The target is the UPF0235 protein HOE62_19090 from an Alphaproteobacteria bacterium, or possibly one domain of it.

Here is its sequence: MPTPTDTPFDLGPKGLSLQIKLTPNSRANRIDGIEVSEDGPVLKIRVTAVPEKGKANKALIKLLTKETGVAGSRFEVVSGTTSRKKRLNIADDDNALLSQLVEWSKTLSAKN

We start from this 80-residue minibinder: SPPVPKAYRRTAVMLLREVIRDLEKGKITVKEAIRDALRALLRYGLLKDVAEKVEELRKAKTKEEVLRIVREIVREVEAM

In silico complex, binder last:
């Protein structure tokens, strides 16, 4: 089924799914914006943490918590644990986060 | 934001009508119907356009509530 919007979020059985392209070992912890790839939109993120032993994944979750206000315990890396291309779940049983996260992601496209 | 294209609105309506049929027939649960309707609105860029109904929908508890709200969403999207 085609996905006509440029949002990196999708809705799964227990909450949101978020696609990430992570650059570890960078000069900054920053969300760079949304990139549309062959597999759909992804949220591009850089972290200073090294990729080894889950350090980059922990830094990723910490940055997302800070930027979105969503508690870190809601995030789980569900694919791509050792890959730069990752999918996270965001636990949200009552769909309360859906509209706010979609709207938050639109503000990223306006940044240069 | 640019307006949602007519083809996207038509596709969303088709999916929402499928949710209505499946819920009426008992093929999906109330929670599944809510999720499926919200997913259609997300994927076709309509969440903002029916934001009040989205809030009603995510809080709905019964089959009858979900059917009413999704039918209202269909009417609103068709009128766009």
């Amino acid at each position: 089924m085609p996905t006509p919007t440029d949002t990196p979020f999708d809705l799964g059985p227990k909450g949101l799914s978020l696609q990430i392209k992570l650059t570890p070992n960078s000069r900054a912890n920053r969300i760079d914006g949304i990139e549309v790839s062959e597999d759909g939109p992804v949220l591009k993120i850089r972290v200073t943490a090294v990729p080894e032993k889950g350090k980059a994944n922990k830094a990723l979750i910490k940055l997302l918590t800070k930027e979105t206000g969503v508690a870190g315990s809601r995030f789980e890396v569900v694919s791509g644990t050792t890959s730069r291309k990752k999918r996270l779940n965001i636990a949200d049983d009552d769909n309360a986060l859906l509209s706010q996260l979609v709207e938050w992601s639109k503000t990223l496209s306006a940044k240069n | 934001s640019p307006p949602v294209p007519k083809a996207y609105r038509r596709t969303a309506v088709m999916l929402l009508r499928e949710v209505i049929r499946d819920l009426e027939k008992g093929k999906i649960t109330v929670k599944e119907a809510i999720r499926d309707a919200l997913r259609a609105l997300l994927r076709y860029g309509l969440l903002k356009d029916v934001a009040e109904k989205v809030e009603e929908l995510r809080k709905a508890k019964t089959k009858e509530e979900v059917l009413r709200i999704v039918r209202e969403i269909v009417r609103e999207v068709e009128a766009m």

The site joins two stretches of the target. One runs from a loop at Pro2 into a strand bearing Asp10 and Leu11. The other runs from a loop at Asp93 into a helix bearing Leu98, Val102 and Lys106. The binder's second helix supplies most of the starting contacts.

Everything here, structures and binding outcomes alike, is predicted by computation, and nothing comes from an assay. We compare each design with the best so far, called the reference. Substituted residues always belong to the binder, and the partners they touch belong to the target.

## Design 1: Asp36Asn, Tyr44Trp, Lys48Ser

In helix 2, Asp36 has no steady partner and Tyr44 grazes the target's N-terminus. In the following loop, Lys48 brushes Glu103. The combination is computed to be favorable and becomes the reference. Trp44 rests on Pro4, Ser48 hydrogen-bonds to Lys106, and Asn36 stays unengaged. A broader ring may suit the proline, but we cannot credit any single substitution.

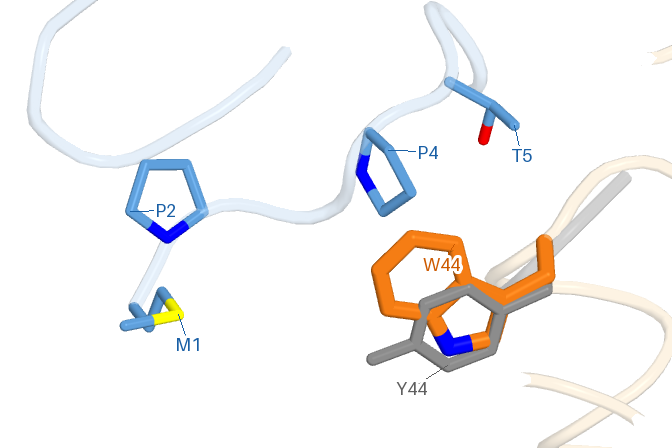
Tyr44Trp beside target Met1, Pro2, Pro4 and Thr5, with the old side chain gray, the new one orange and the target's residues blue. Each close-up shows one of several predicted models, with close polar atoms joined by dashes; some don't hold up in repeat predictions, and the text doesn't count them.

## Design 2: Leu42Lys

Leu42, in helix 2, lies against Asp10 and Leu98. Lysine brings a large predicted loss, and the binder can no longer be placed reliably. Burying a charge beside Leu98 probably costs more than the nearby aspartate can repay.

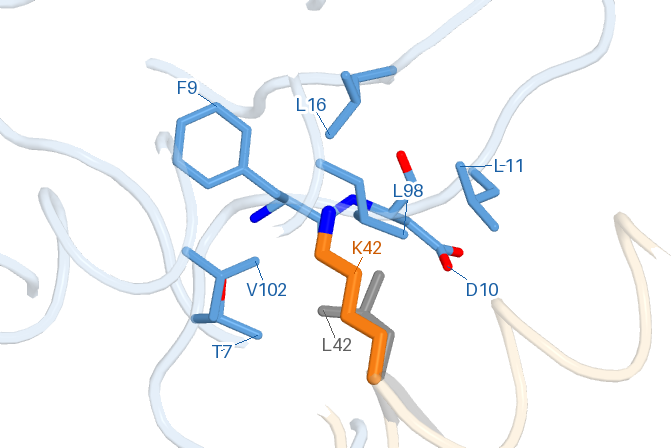
Leu42Lys, laid onto the reference pose, among target Phe9, Asp10 and Leu98.

## Design 3: Tyr8Asn, Trp44Tyr

Tyr8 in helix 1 and Trp44 both lean on Pro4. Replacing them is predicted to be neutral, so the reference stands. Asn8 hydrogen-bonds to the Thr3 backbone and Tyr44 meets Pro2, perhaps trading the old contacts for others of similar worth.

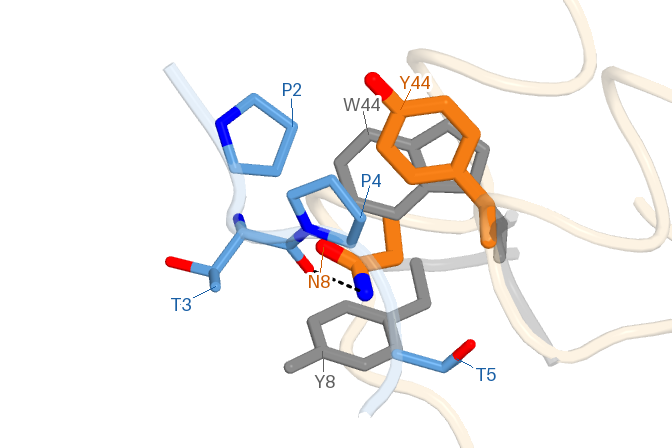
Trp44Tyr and Tyr8Asn along target Pro2 through Thr5.

## Design 4: Arg43Gln, Leu47Gly

Arg43 in helix 2 forms a salt bridge with Asp10, while loop residue Leu47 covers Leu98 and Val102. This pair is predicted to be strongly deleterious, and no dependable complex emerges. Glutamine lacks the charge and glycine the hydrophobic side chain, so either could be responsible.

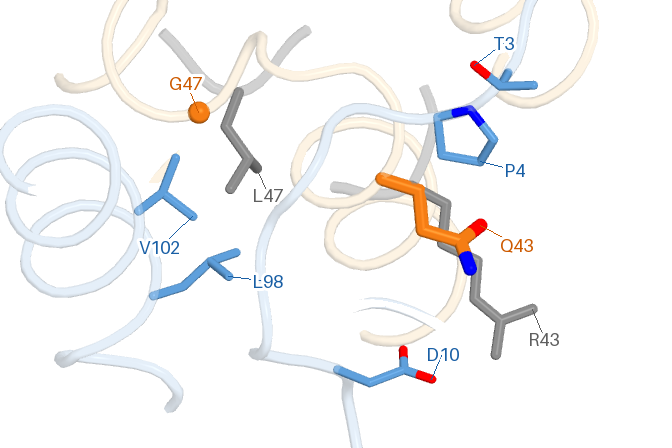
Arg43Gln and Leu47Gly with target Asp10, Leu98 and Val102.

## Design 5: Tyr8Lys, Leu38Asn, Leu42Phe

Tyr8 touches Pro4. On helix 2, Leu38 meets Asn95 and shares Leu98 with Leu42. The computed result is highly unfavorable, leaving the binding mode uncertain. A polar amide and a bulky ring may fit poorly around Leu98, though the lysine could also contribute.

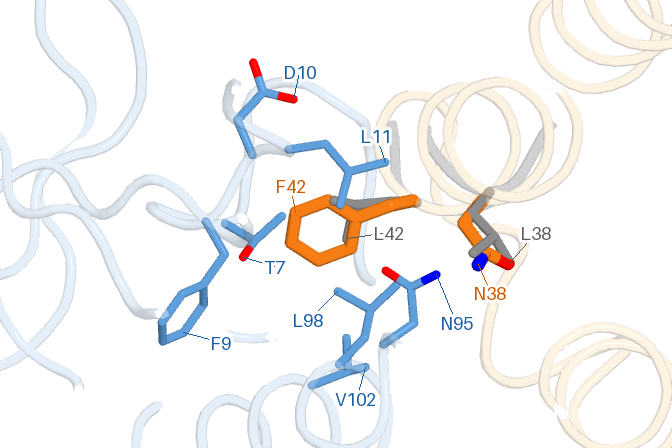
Leu42Phe and Leu38Asn near target Asp10, Asn95 and Leu98.

## Design 6: Arg35Gly

Arg35, in helix 2, only skims Leu11 and Gly12. With glycine we get a predicted loss. It stays marginally in touch with Leu11, while binder Leu42 gains Thr7 and binder Ser48 bonds to Glu103. Those contacts do not explain the loss, but glycine's tendency to destabilize helices might.

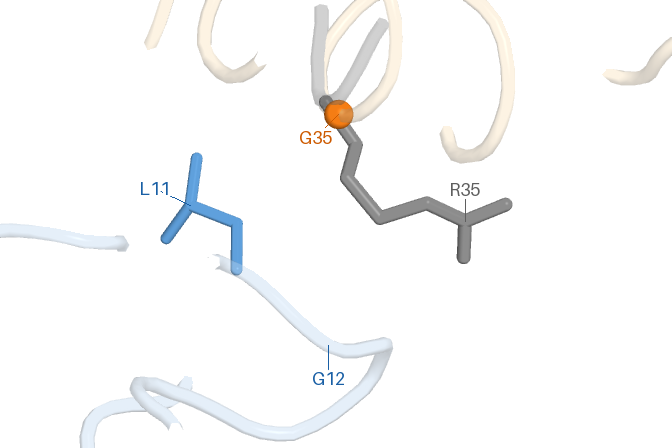
Arg35Gly beside target Leu11 and Gly12.

## Design 7: Gly45Tyr

Gly45, in the loop after helix 2, lightly touches Thr5. Tyrosine is computed to be unfavorable. It merely grazes Asp6, while binder Leu42 leaves Leu98 and binder Arg58 loses a salt bridge to Asp94. The loop may need glycine's flexibility to seat the helices.

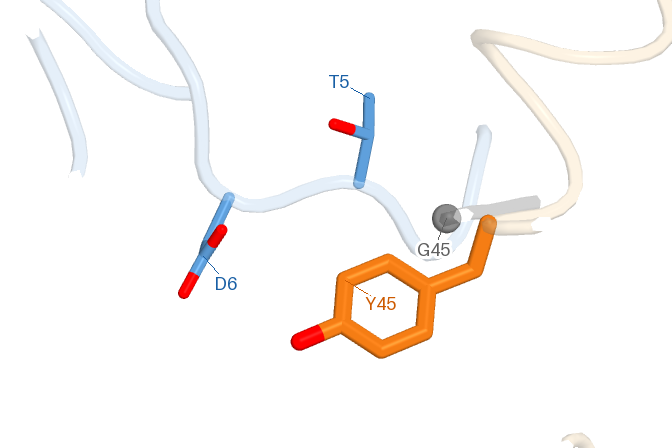
Gly45Tyr near target Thr5 and Asp6.

## Design 8: Arg35His, Leu38Phe, Arg39Trp

Along helix 2, Arg35 skims Leu11 and Gly12, Leu38 contacts Asn95 and Leu98, and Arg39 lies across Leu11. A large predicted loss follows, with no trustworthy placement. So many rings on one helical face may crowd the target's strand.

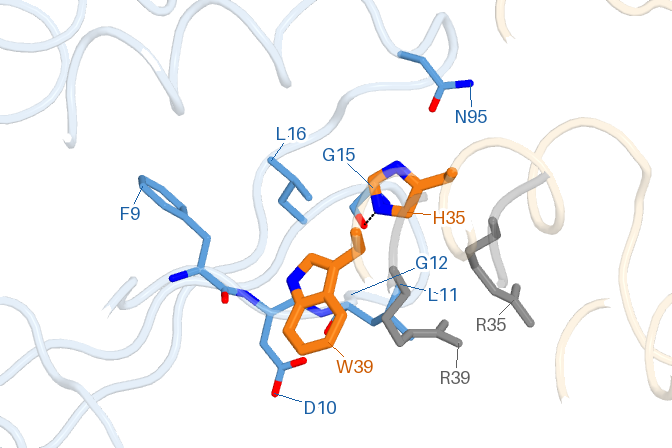
Arg35His and Arg39Trp facing target Asp10, Leu11 and Gly12.

## Design 9: Tyr8Phe, Arg43Asn, Arg58His

Tyr8 sits on Pro4, and Arg43 pairs with Asp10. Arg58, in helix 3, pairs with Asp94 and lies along Asn95 and Ala96. The set is predicted to be severely deleterious, and the complex is poorly defined. Giving up both salt bridges is a plausible cause.

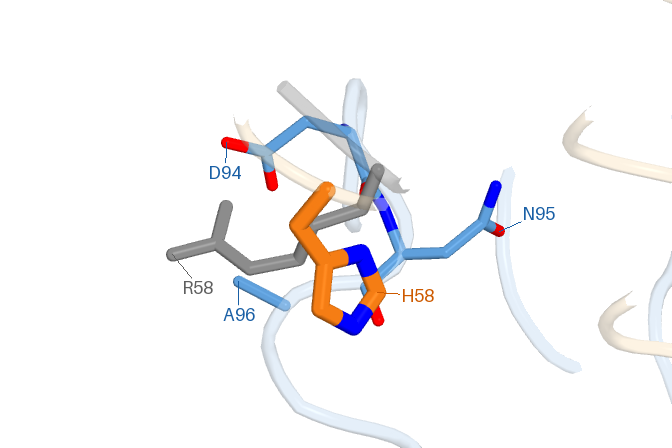
Arg58His beside target Asp94, Asn95 and Ala96.

## Design 10: Ser48Tyr

Ser48 hydrogen-bonds to Lys106. Tyrosine here is predicted to be deleterious. Yet it spreads over Val102, Glu103 and Lys106 and bonds to the Glu103 backbone. The contacts leave this result unexplained, and they remind us that touching more of the target need not help.

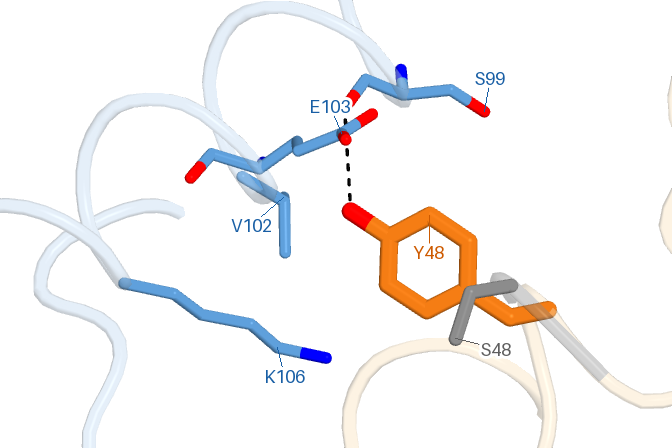
Ser48Tyr against target Val102, Glu103 and Lys106.

## Design 11: Gly45Asn, Arg58Tyr

Gly45 brushes Thr5, and Arg58 engages Asp94 through Ala96. Together the substitutions give a predicted loss. Asn45 bonds to the Pro4 backbone and Tyr58 to Ser99, but the Asp94 salt bridge disappears and binder Leu38 slips off Leu98. The new hydrogen bonds apparently fail to compensate.

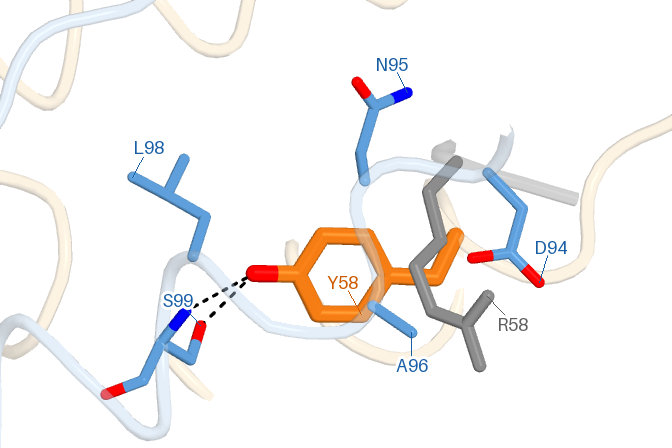
Arg58Tyr with target Asp94, Asn95 and Ser99.

## Design 12: Arg35Thr

We return to Arg35 and its glancing contact with Leu11 and Gly12. Threonine is predicted to be beneficial and is carried into a new reference. It settles against Leu11. A short, branched side chain probably fits here more snugly than flexible arginine, while offering a surface that glycine lacks.

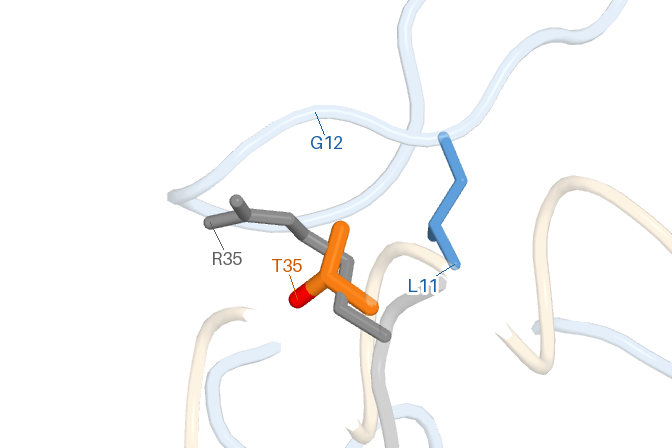
Arg35Thr beside target Leu11 and Gly12.

## Design 13: Ala7Thr, Leu38Ile, Arg39Lys

Ala7, in helix 1, touches Pro2. Leu38 now contacts Leu11, Asn95 and Leu98, and Arg39 lies on Leu11 and bonds to its backbone. The trio is computed to be very unfavorable, with no convincing arrangement of the complex. Isoleucine keeps the hydrophobicity and lysine the charge, so exact shape may matter, although Thr7 cannot be ruled out.

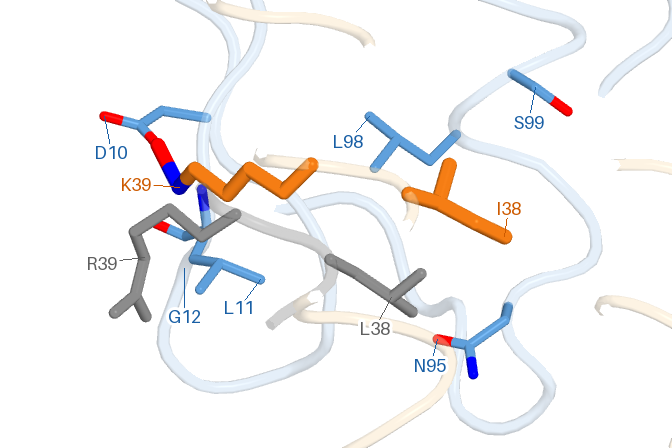
Leu38Ile and Arg39Lys near target Leu11, Asn95 and Leu98.

## Design 14: Ala7Lys

Now only Ala7, next to Pro2, changes. The predicted effect is about neutral, and we keep the reference. Lysine finds no lasting partner, suggesting that alanine's contact contributes little.

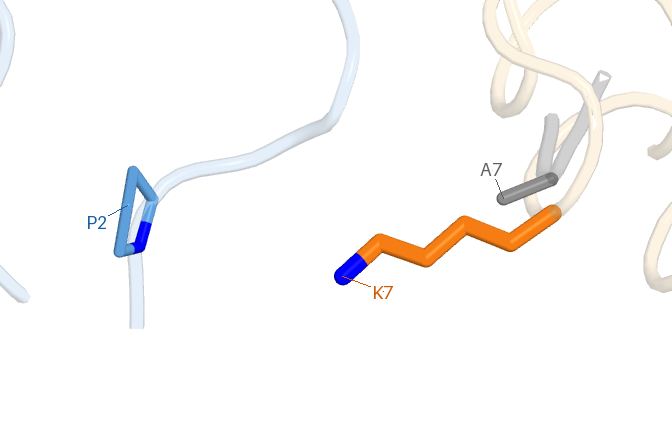
Ala7Lys near target Pro2.

## Design 15: Lys31Trp, Leu42Gln, Ser48Gln

Lys31, in helix 2, bonds to the Asp93 backbone. Leu42 contacts Asp10 and Leu98 and makes a backbone hydrogen bond with Thr5, while Ser48 now grazes Glu103. We see a steep predicted loss, and the binder's position becomes unclear. A polar residue at 42 is the likely suspect, given Leu42Lys, but it is not tested alone.

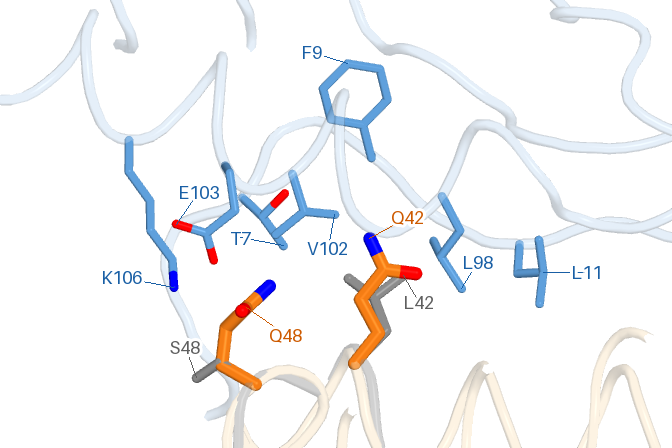
Leu42Gln and Ser48Gln, laid onto the reference pose, near target Phe9, Leu98 and Glu103.

## Design 16: Tyr8Asp, Thr11Ile, Lys31Asp

In helix 1, Tyr8 now covers Pro2 and Thr3 and bonds to the Thr3 backbone, while Thr11 brushes Pro2. Lys31 reaches Asp93. These substitutions are predicted to be highly deleterious and yield no reliable interface. One possibility is repulsion between binder Asp31 and target Asp93 and Asp94.

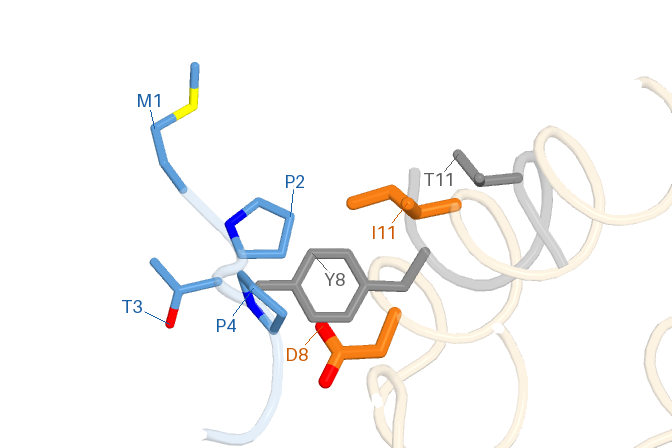
Tyr8Asp and Thr11Ile beside target Met1 through Pro4.

## Design 17: Tyr8Asn, Asp49Ser

Tyr8 contacts Pro2 and Thr3, whereas loop residue Asp49 has no steady partner. The pair brings a predicted gain and becomes the reference. Asn8 keeps the hydrogen bond to the Thr3 backbone, and binder Leu42 adds Phe9. Removing a negative charge may help against this acidic site. Tyr8Asn also appeared in the neutral Design 3, but never alone, so the credit remains unassigned.

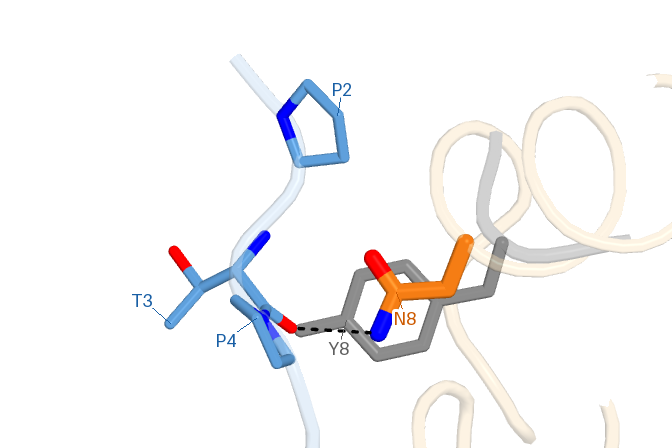
Tyr8Asn with target Pro2, Thr3 and Pro4.

## Design 18: Arg39Ser, Leu42Asp, Ser48Tyr

Arg39 now pairs with Asp10 besides holding Leu11. Leu42 nestles among Thr7, Phe9, Asp10 and Leu98, and Ser48 skims Glu103 and Lys106. The design is computed to be strongly unfavorable, with no credible binding geometry. It would remove a positive partner of target Asp10 and bury an acid nearby, both probably costly.

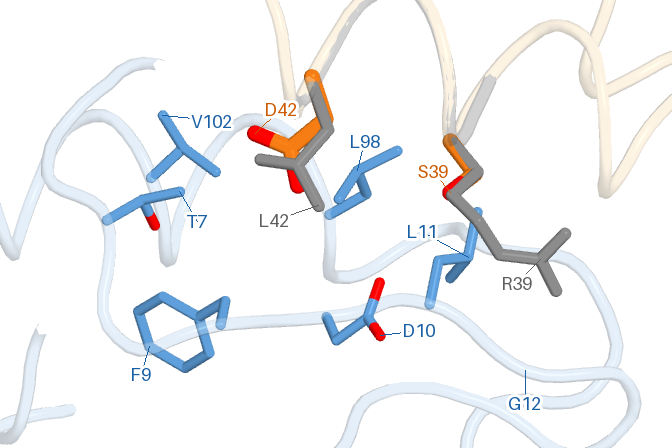
Leu42Asp and Arg39Ser, laid onto the reference pose, among target Phe9, Asp10, Leu11 and Leu98.

## Design 19: Ile34Arg, Leu47Phe, Arg58Ser

Ile34, in helix 2, grazes Asn95, and Leu47 covers Leu98 and Val102. Arg58 bonds to the Asp94 backbone and lies along Asn95 and Ala96. The predicted loss is large. Arg34 hardly engages, Phe47 keeps leucine's partners, and Ser58 retains only Asn95. Binder Lys61 gains a salt bridge to Asp94, but binder Lys31 releases Asp93 and binder Leu42 leaves Leu98. These scattered losses may add up.

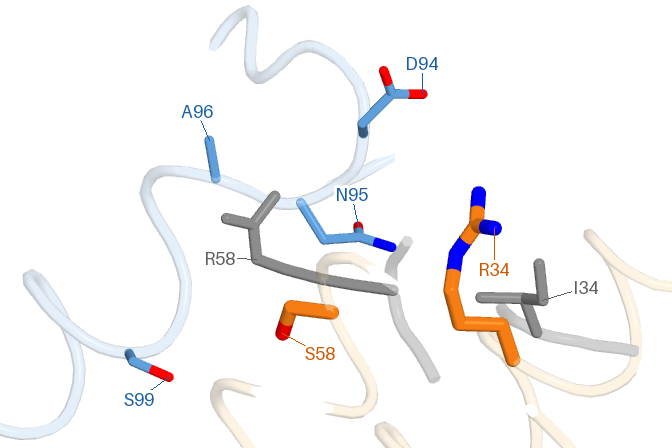
Arg58Ser and Ile34Arg near target Asp94, Asn95 and Ala96.

## What this target wants

The best overall is Design 17, a large predicted gain over the start, with a confidently modelled interface. It carries Tyr8Asn, Arg35Thr, Asp36Asn, Tyr44Trp, Lys48Ser and Asp49Ser.

Here is its sequence: SPPVPKANRRTAVMLLREVIRDLEKGKITVKEAITNALRALLRWGLLSSVAEKVEELRKAKTKEEVLRIVREIVREVEAM

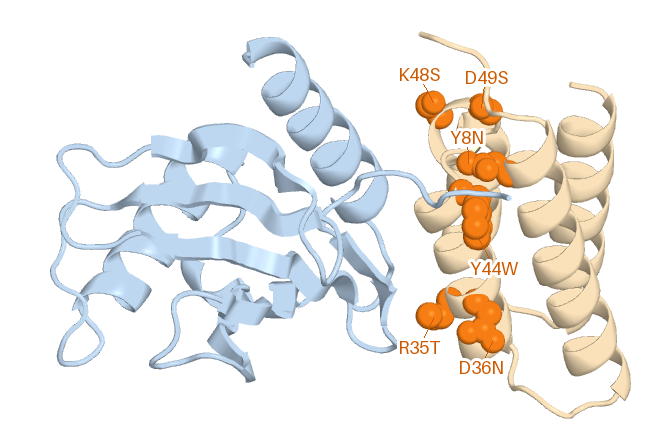
The whole final complex, with the target pale blue, the binder pale orange and the side chains that differ from the start as orange spheres.

The predictions favor a hydrophobic center, with binder leucines at 38, 42 and 47 covering target Phe9, Leu11, Leu98 and Val102. Around it they favor long, basic side chains: binder Arg39 and Arg43 pair with target Asp10, while binder Lys31 and Arg58 donate hydrogen bonds to the backbone of target Asp93 and Asp94. Of these positions, only 42 is tested alone, so the others rest on contacts and combined substitutions.

Toward the edges, the clearest predicted benefit comes from a compact threonine at binder position 35, against target Leu11. Binder Trp44 over the target's N-terminal prolines and Asn8 at its Thr3 backbone both belong to favorable combinations, while position 7 tolerates lysine.

The predictions argue against charged or polar residues in the leucine center, against stripping away the basic rim, and against glycine at 35 or tyrosine at 48. They also favor keeping glycine in the binder's loop at 45.